How does a small antibody domain hold a helical surface where a few greasy side chains sit among many charged ones? The target here is a BSD domain-containing protein from Effrenium voratum, and the stretch shown may be only one domain of it. The site offers a patch of proline, alanine, leucine and tryptophan, ringed by glutamates and arginines. A binder must cover the greasy part while answering charges of both signs. Every structure and every verdict on binding below is computed, and none has been measured.

Target sequence: MGASPSAGTELPSLDAAGRARLRRIEPWTEIVRKVQRMGGSQEELGEEEVLRVFAAAEPGIQALAESPGEFMKNCPPAGPENSAAVLPSWAETLLEQQPGLKETRFRLVPAKLREEDFWDRYFAAVFHIIQLELQESAG

The binder is a nanobody, a single antibody domain that reaches its target mainly through three loops, CDR1 to CDR3. Its residues are numbered sequentially along the chain.

Starting design: QVQLVESGGGLVQPGGRLRLSCAASGFTDSINSMQWYRQSPGTERELVAAISIKFGLTDYGDSVKGRFTISRDNAKTTVYLEMNSLKPEDTATYYCSALTPDDEYWGRGTQVTVSS

A model of the two together, with the target as the first chain:
């Protein structure tokens, strides 16, 4: 507990370390919160809940696209409903963060999948994993 | 009439530079991505560079990374390939392609020859 003695009346405040941790997992903070909102929750998750959910989901997410074969198996065809809210900058950042995803996309797009189909499949699978983790977190 | 027109090919010395252009016109569907491929006689066609129009994502073949840059104009109707530090191995016919949701289109190609 490295908390400074913050004001006693403002409970959900981020210190500099908390903000730095959230920045290190961008865009995953917004993605986790988006999946939460899609599940019907009206409360925004706090910093610690976002970090915990992402940490739990991250191994499954990384496994989705370790190779083209794994991607095709783990990320079946999906419609655009999940990817429609994906910012182009998110895709760029995720590719920089995950060499396996970057190589897998490179091998599949455009030869096997259109760019939009790739992201539709990927985010449908990602959102499902995060939904499962949010369900466990809420329980 | 859908058209992809390449230009900018030619003869250049090793270490030289060229800029290829591919102008797209006549498309009624949105273009998802545009690509440069190349092929030498007796070899398989290989991807050189690609750009996703909506996402702005760029991709490069391993043999050209750091030397070639794909870009597009603001109207997104023309893509360019800036080729620097050219090597004899870069000698090939360079083809532009464009993908729409349902179709693939190809240009006729432009020759690049790197020789002293």
């Amino acid at each position: 507990m490295g908390a400074s003695p913050s004001a006693g009346t403002e409970l959900p405040s981020l210190d500099a370390a908390g903000r730095a941790r959230l920045r290190r997992i961008e865009p995953w903070t917004e993605i986790v919160r988006k999946v939460q909102r899609m599940g019907g929750s009206q409360e925004e998750l706090g910093e610690e809940e976002v970090l915990r959910v992402f940490a739990a989901a991250e191994p499954g997410i990384q496994a989705l696209a370790e190779s083209p074969g794994e991607f095709m198996k783990n990320c079946p065809p999906a419609g655009p409903e999940n990817s429609a809210a994906v910012l182009p900058s998110w895709a760029e950042t995720l590719l920089e963060q995950q060499p396996g995803l970057k190589e897998t996309r490179f091998r599949l797009v455009p030869a096997k999948l259109r760019e939009e189909d790739f992201w539709d499949r990927y985010f449908a699978a990602v959102f499902h994993i995060i939904q499962l983790e949010l369900q466990e977190s809420a329980g | 009439q859908v058209q992809l027109v390449e230009s900018g090919g030619g003869l250049v010395q090793p270490g030289g530079r060229l800029r290829l252009s591919c102008a797209a016109s006549g498309f009624t569907d949105s273009i998802n991505s545009m690509q440069w491929y190349r092929q030498s006689p007796g070899t398989e066609r290989e991807l050189v560079a690609a750009i996703s129009i909506k996402f702005g994502l760029t991709d490069y073949g391993d043999s050209v990374k750091g030397r070639f840059t794909i870009s597009r104009d603001n109207a997104k109707t023309t893509v360019y390939l800036e080729m620097n530090s050219l090597k004899p191995e870069d000698t090939a016919t360079y083809y532009c392609s464009a993908l729409t949701p349902d179709d693939e289109y190809w240009g006729r190609g432009t020759q690049v020859t790197v020789s002293s």

In the starting model, F55 in CDR2 covers the target's P88, A91 and W119 and also touches E115 and E116. Nearby, L57 lies on the target's E92, L95 and R105, while D59 forms a salt bridge with R105. From CDR1, N32 hydrogen-bonds to E116. In CDR3, L99 rests on P110 and R114, and the backbones of T100 and D103 hydrogen-bond to R114. Each design below changes one residue of the working design, the best found so far.

The first change is S52→H, in CDR2. It is expected to weaken the complex with the target, by a wide margin. S52 is a small polar residue resting against the target's E115. With histidine there, the model no longer settles on a way for the two proteins to dock. Histidine is much bulkier, so crowding is a plausible reason. The working design keeps S52.

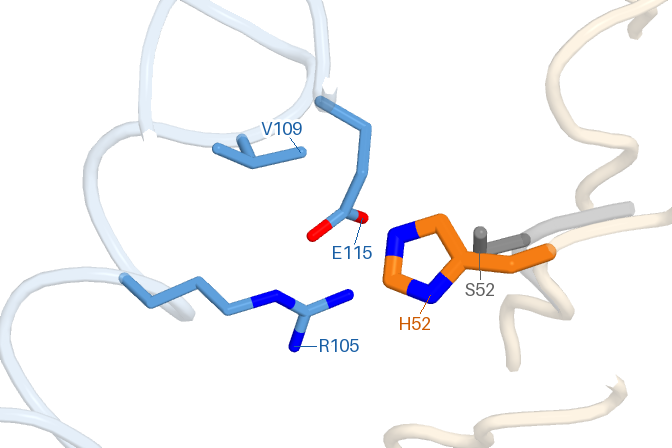
S52→H in orange over the original serine in gray, laid onto the earlier design's pose, with the target's R105, V109 and E115 in blue. These views use one predicted model apiece and draw its polar contacts as dashes; the text counts only contacts that most of the models share.

Next comes F55→M, also in CDR2. Against the working design, it likely loses on binding, and heavily. F55 touches five target residues: P88, A91, E115, E116 and W119. Methionine is greasy too, but no dependable placement of the binder emerges. The likely loss is the flat aromatic ring, which suits a patch containing a tryptophan. F55 stays.

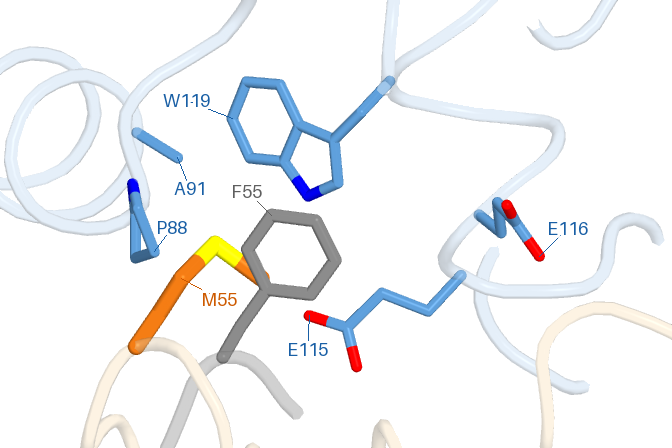
F55→M, shown with the target's P88, A91, E115, E116 and W119.

L99→I alters CDR3. With this change, the predicted association of the binder with the target seems to deteriorate badly. L99 sits against the target's P110 and R114. Isoleucine has the same number of atoms and is just as greasy, yet the modelled complex loses its definition. What differs is where the side chain branches, so shape probably matters here as well as greasiness. L99 is kept.

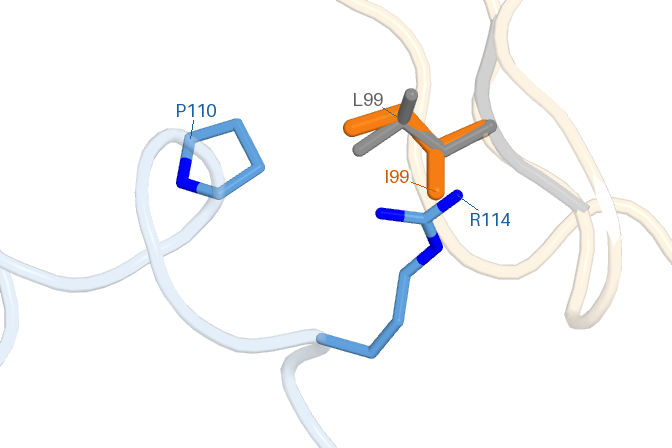
L99→I, laid onto the earlier design's pose, with the target's P110 and R114.

D103→K, also in CDR3, reverses a charge. Compared with the working design, it is predicted to reduce affinity for the target sharply. D103 hydrogen-bonds to the target's R114 through its backbone, which any residue might in principle do. But lysine places a positive charge near a positive arginine, and repulsion may be why no trustworthy complex forms in the model. D103 remains.

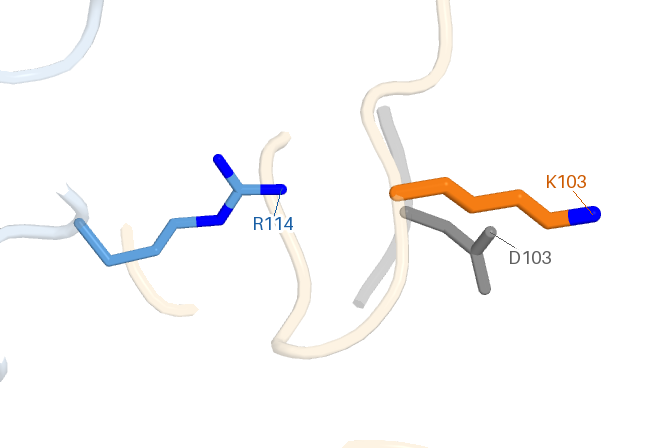
D103→K, laid onto the earlier design's pose, with the target's R114.

D59→E, in CDR2, keeps the charge and lengthens the side chain. It is expected to weaken the complex with the target, and the drop is large. D59 forms a salt bridge with the target's R105 and also touches F106. Glutamate could pair with an arginine in principle, but the prediction gives no reliable arrangement in which it does. The extra length is the likely problem, since the charge is unchanged. D59 stays in the working design.

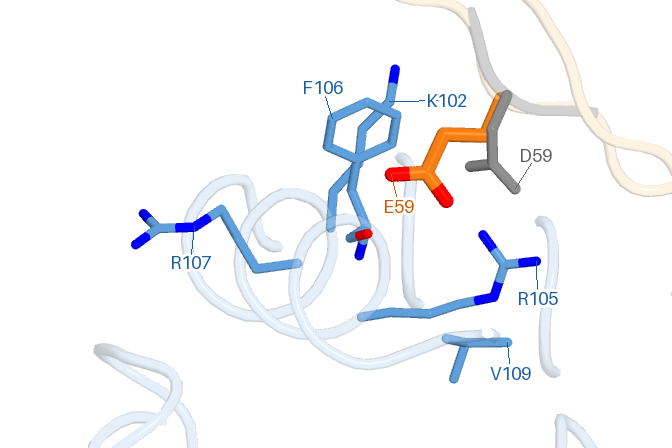
D59→E, laid onto the earlier design's pose, with the target's K102, R105, F106, R107 and V109.

S33→G turns to CDR1. Against the working design, it likely loses on binding by a large margin. This is harder to read, because S33 makes no steady contact with the target. Glycine removes the small side chain, and the docked arrangement becomes uncertain. Glycine also makes a backbone more flexible, which might disturb the loop, but the contacts themselves do not explain the result. S33 is retained.

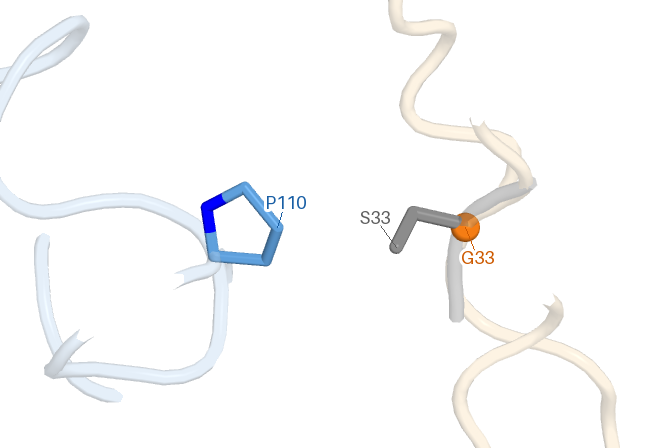
S33→G, laid onto the earlier design's pose, with the target's P110.

L99→P returns to CDR3. With it, the association of the binder with the target is predicted to deteriorate strongly. The leucine's contacts with the target's P110 and R114 have no dependable replacement in the model. Proline is greasy, but it is smaller and stiffens the backbone, so it probably cannot fill the same space. L99 remains.

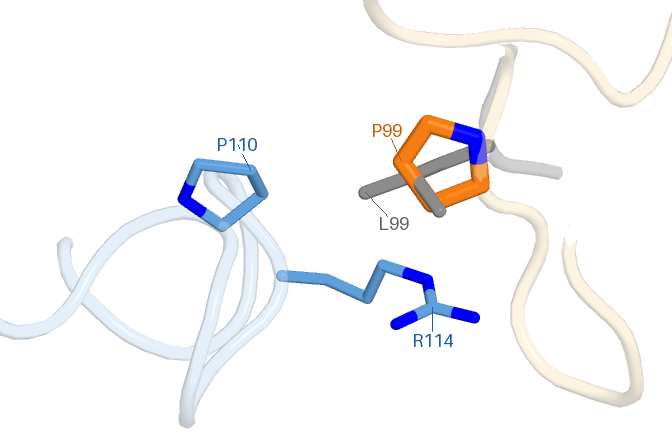
L99→P, laid onto the earlier design's pose, with the target's P110 and R114.

L99→E puts a negative charge at the same position. Compared with the working design, it is predicted to reduce affinity for the target severely. One might hope for attraction between glutamate and the target's R114. The model finds no convincing complex that uses it, perhaps because a charged group is a poor substitute for leucine beside P110. The working design still carries L99.

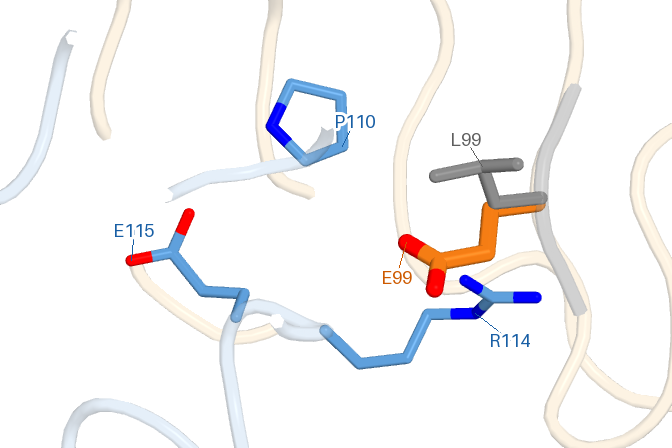
L99→E, laid onto the earlier design's pose, with the target's P110, R114 and E115.

F55→L goes back to the centre of CDR2. This change is expected to weaken the complex with the target by a large amount. Leucine is greasy but smaller than phenylalanine and has no ring. The contacts with P88, A91, E115, E116 and W119 of the target are no longer seen in any well-defined pose. As with methionine, greasiness alone seems insufficient. F55 is kept.

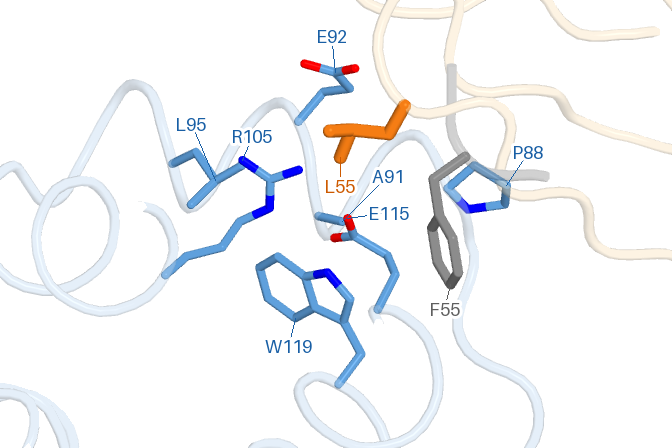
F55→L, shown with the target's P88, A91, E92, L95, R105, E115 and W119.

D59→P removes the charge altogether. Against the working design, it likely loses on binding, and by a wide margin. Proline cannot form the salt bridge that D59 makes with the target's R105, and the prediction settles on no clear complex. The lost charge is a natural explanation, though proline's rigidity may add to the harm. D59 stays.

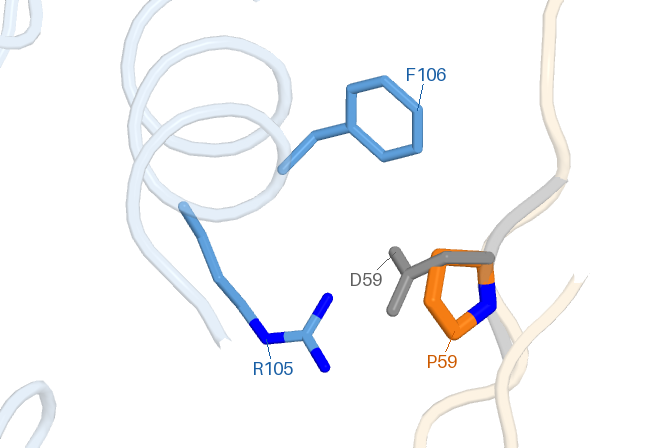
D59→P, laid onto the earlier design's pose, with the target's R105 and F106.

S33→F tries a large aromatic residue in CDR1. With it, the predicted association of the binder with the target seems to deteriorate greatly. S33 has no steady target contact to lose, and phenylalanine gains none that the model can place with assurance. Its bulk may disturb the surroundings, but the contacts leave the cause open. The working design keeps S33.

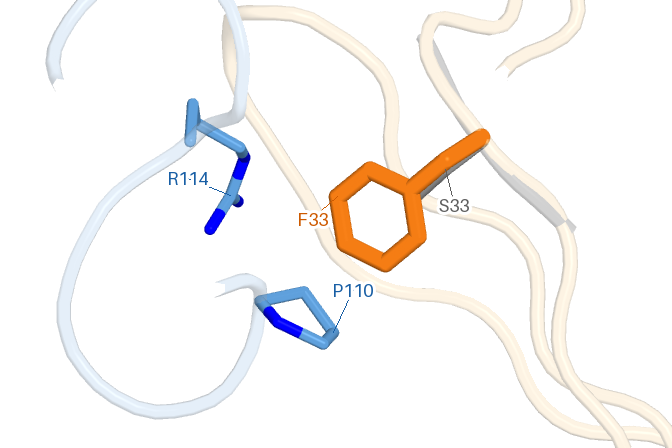
S33→F, laid onto the earlier design's pose, with the target's P110 and R114.

S52→K offers a positive charge to the target's E115, the residue S52 touches. Compared with the working design, it is predicted to reduce affinity for the target markedly. Opposite charges should attract, yet no dependable pose shows the pair forming. Lysine, like histidine, is much larger than serine, so lack of room is a reasonable guess. S52 remains.

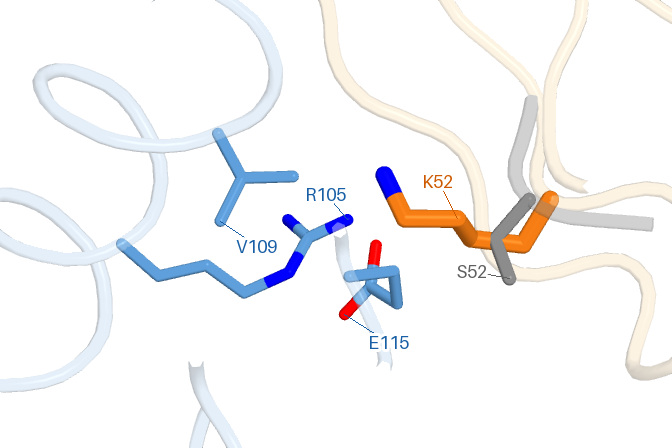
S52→K, laid onto the earlier design's pose, with the target's R105, V109 and E115.

F55→G strips the side chain from position 55. It is expected to weaken the complex with the target, again by a large amount. Glycine has nothing with which to cover the target's P88, A91 and W119, and the model loses its hold on how the proteins meet. The missing greasy surface is the likely cause. F55 stays.

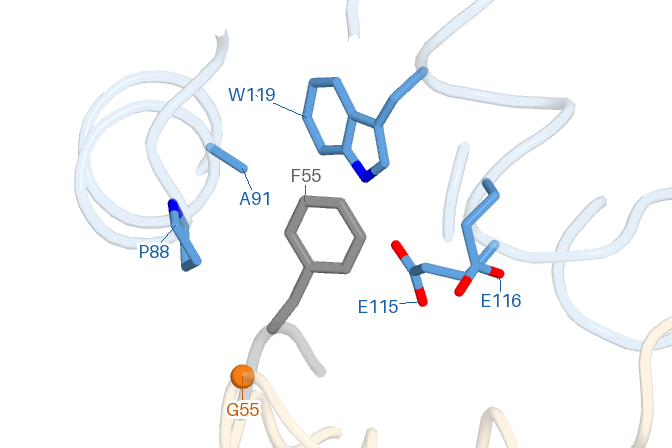
F55→G, laid onto the earlier design's pose, with the target's P88, A91, E115, E116 and W119.

P101→K, in CDR3, replaces a rigid residue with a long, charged one. Against the working design, it likely wins on binding, by a plain margin. P101 makes only slight contact with the target's R114, whereas the backbone of K101 hydrogen-bonds to it. Elsewhere, D103 loses its own backbone bond to R114, L57 gains contact with A91, and N32 shifts its hydrogen bond from E116 to the backbone of E115. With gains and losses mixed, the contacts explain the result only in part. K101 is carried forward.

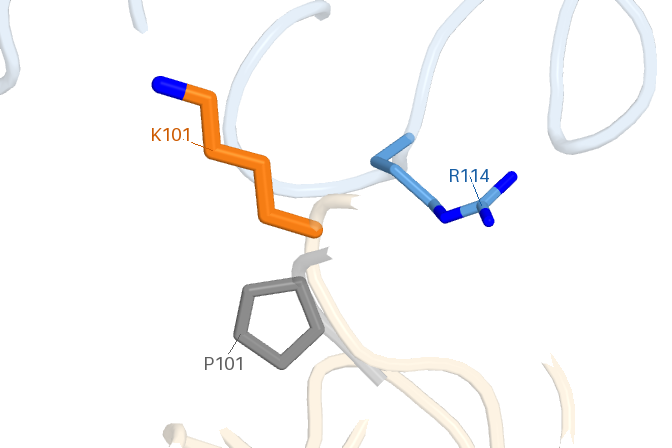
P101→K, shown with the target's R114.

N32→D, in CDR1, swaps a neutral side chain for a negative one of similar size. With this change, the predicted association of the binder with the target seems to improve greatly. N32 hydrogen-bonds to the backbone of the target's E115 and touches E116. D32 bonds to the backbones of both and also touches R114, whose positive charge may favor it. There is a cost, a like charge close to E116, but the binder's K54 now forms a salt bridge with that glutamate. The working design now holds both D32 and K101.

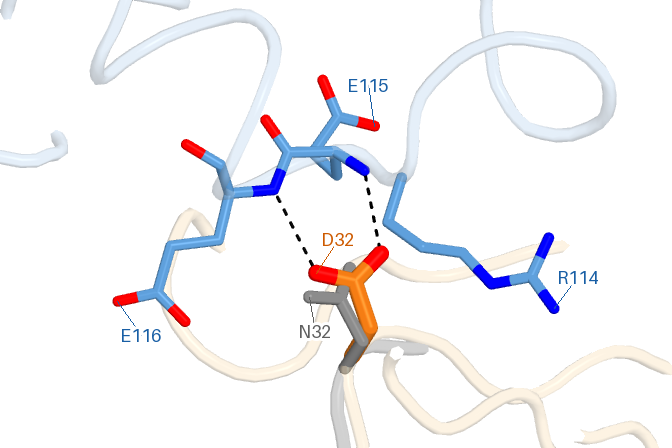
N32→D, shown with the target's R114, E115 and E116.

K101→H revisits CDR3. Compared with the working design, it is predicted to preserve affinity for the target. In the current model K101 only grazes the target's R114, while the backbone of H101 hydrogen-bonds to it. That extra bond brings no clear predicted benefit, so it is probably not decisive. With no advantage shown, K101 stays.

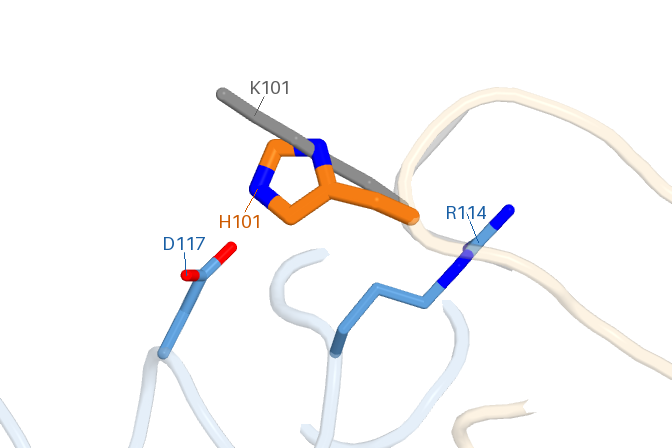
K101→H, shown with the target's R114 and D117.

D103→E keeps the negative charge on a longer side chain. It is expected to leave the complex with the target about unchanged. The backbone hydrogen bond from D103 to the target's R114 disappears, and E103 makes only slight contact there. Retaining a negative charge near an arginine may help offset the loss. D103 is kept.

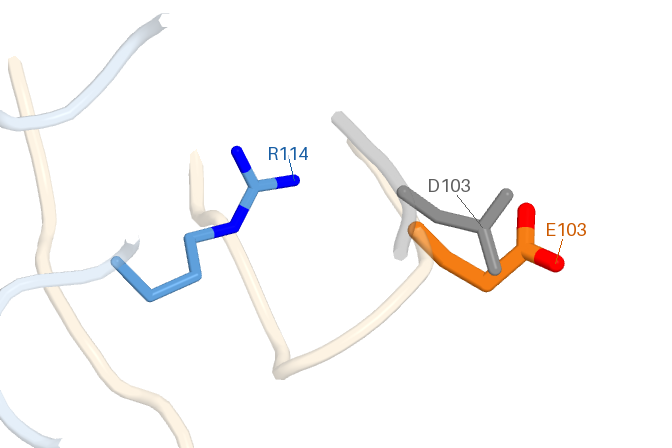
D103→E, shown with the target's R114.

D32→R reverses the charge in CDR1. Against the working design, it likely loses on binding by a large margin. D32's bonds to the backbones of the target's E115 and E116 are gone. R32 instead pairs with E96, hydrogen-bonds to T93 and touches E92, in a different overall pose. Arginine finds an opposite charge, but apparently at the expense of the original docking. D32 stays.

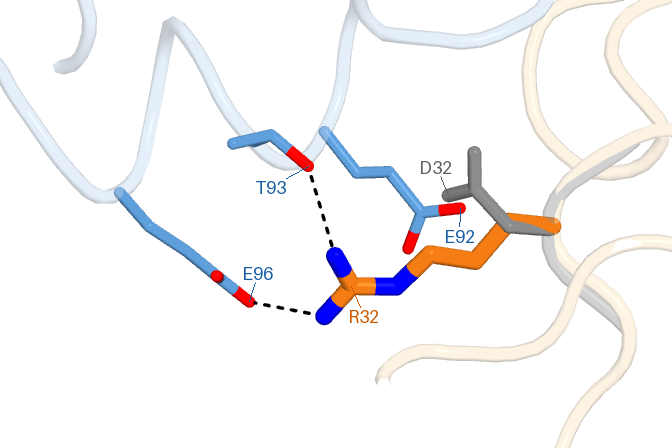
D32→R, with the old binder laid onto the new pose and the target's E92, T93 and E96 shown.

The best design overall therefore carries two changes from the start, P101→K and N32→D. It is predicted to bind far better than the starting design, though its modelled interface is only moderately confident.

Final design: QVQLVESGGGLVQPGGRLRLSCAASGFTDSIDSMQWYRQSPGTERELVAAISIKFGLTDYGDSVKGRFTISRDNAKTTVYLEMNSLKPEDTATYYCSALTKDDEYWGRGTQVTVSS

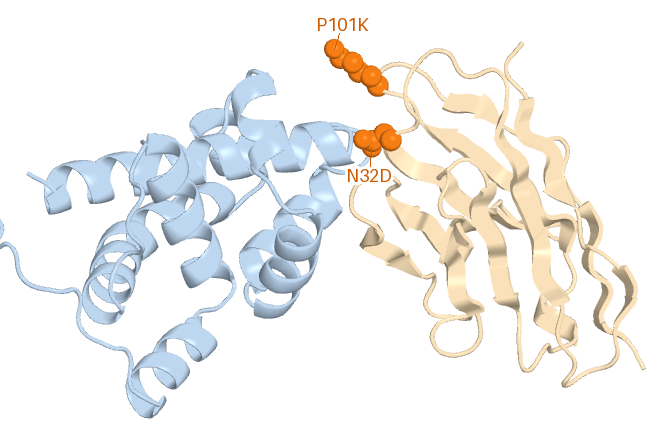
The whole final complex, with the target in pale blue, the binder in pale orange and the side chains that differ from the start as orange spheres.

What the predictions favor is a greasy centre framed by well-placed charges. At position 55, the patch around the target's P88, A91 and W119 wants phenylalanine; methionine, leucine and glycine all fare far worse. Position 99, against P110 and R114, wants leucine, and neither isoleucine, proline nor glutamate replaces it. L57 also covers A91, L95 and W119 in the final model, but no change tests it.

Among the polar positions, 59 favors aspartate facing R105: glutamate keeps the charge but not the result, and proline loses both. Position 52 favors a small serine beside E115, since histidine and lysine both do badly. Position 32 favors aspartate, which reaches the backbones of E115 and E116 near R114. Asparagine is workable there but weaker, and arginine shifts the pose. K54 appears to help by pairing with E116, though it is never varied.

Near R114, position 103 tolerates aspartate or glutamate, while lysine looks harmful; the lysine was tried before the two improvements and the glutamate after them, so the comparison is indirect. At position 101, lysine is favored over proline, and histidine does about as well. Position 33 is best left as serine, for reasons the contacts do not reveal. The broader caution is to avoid trading a fitted side chain for one that merely shares its charge or greasiness: on this surface, size and shape seem to count as well.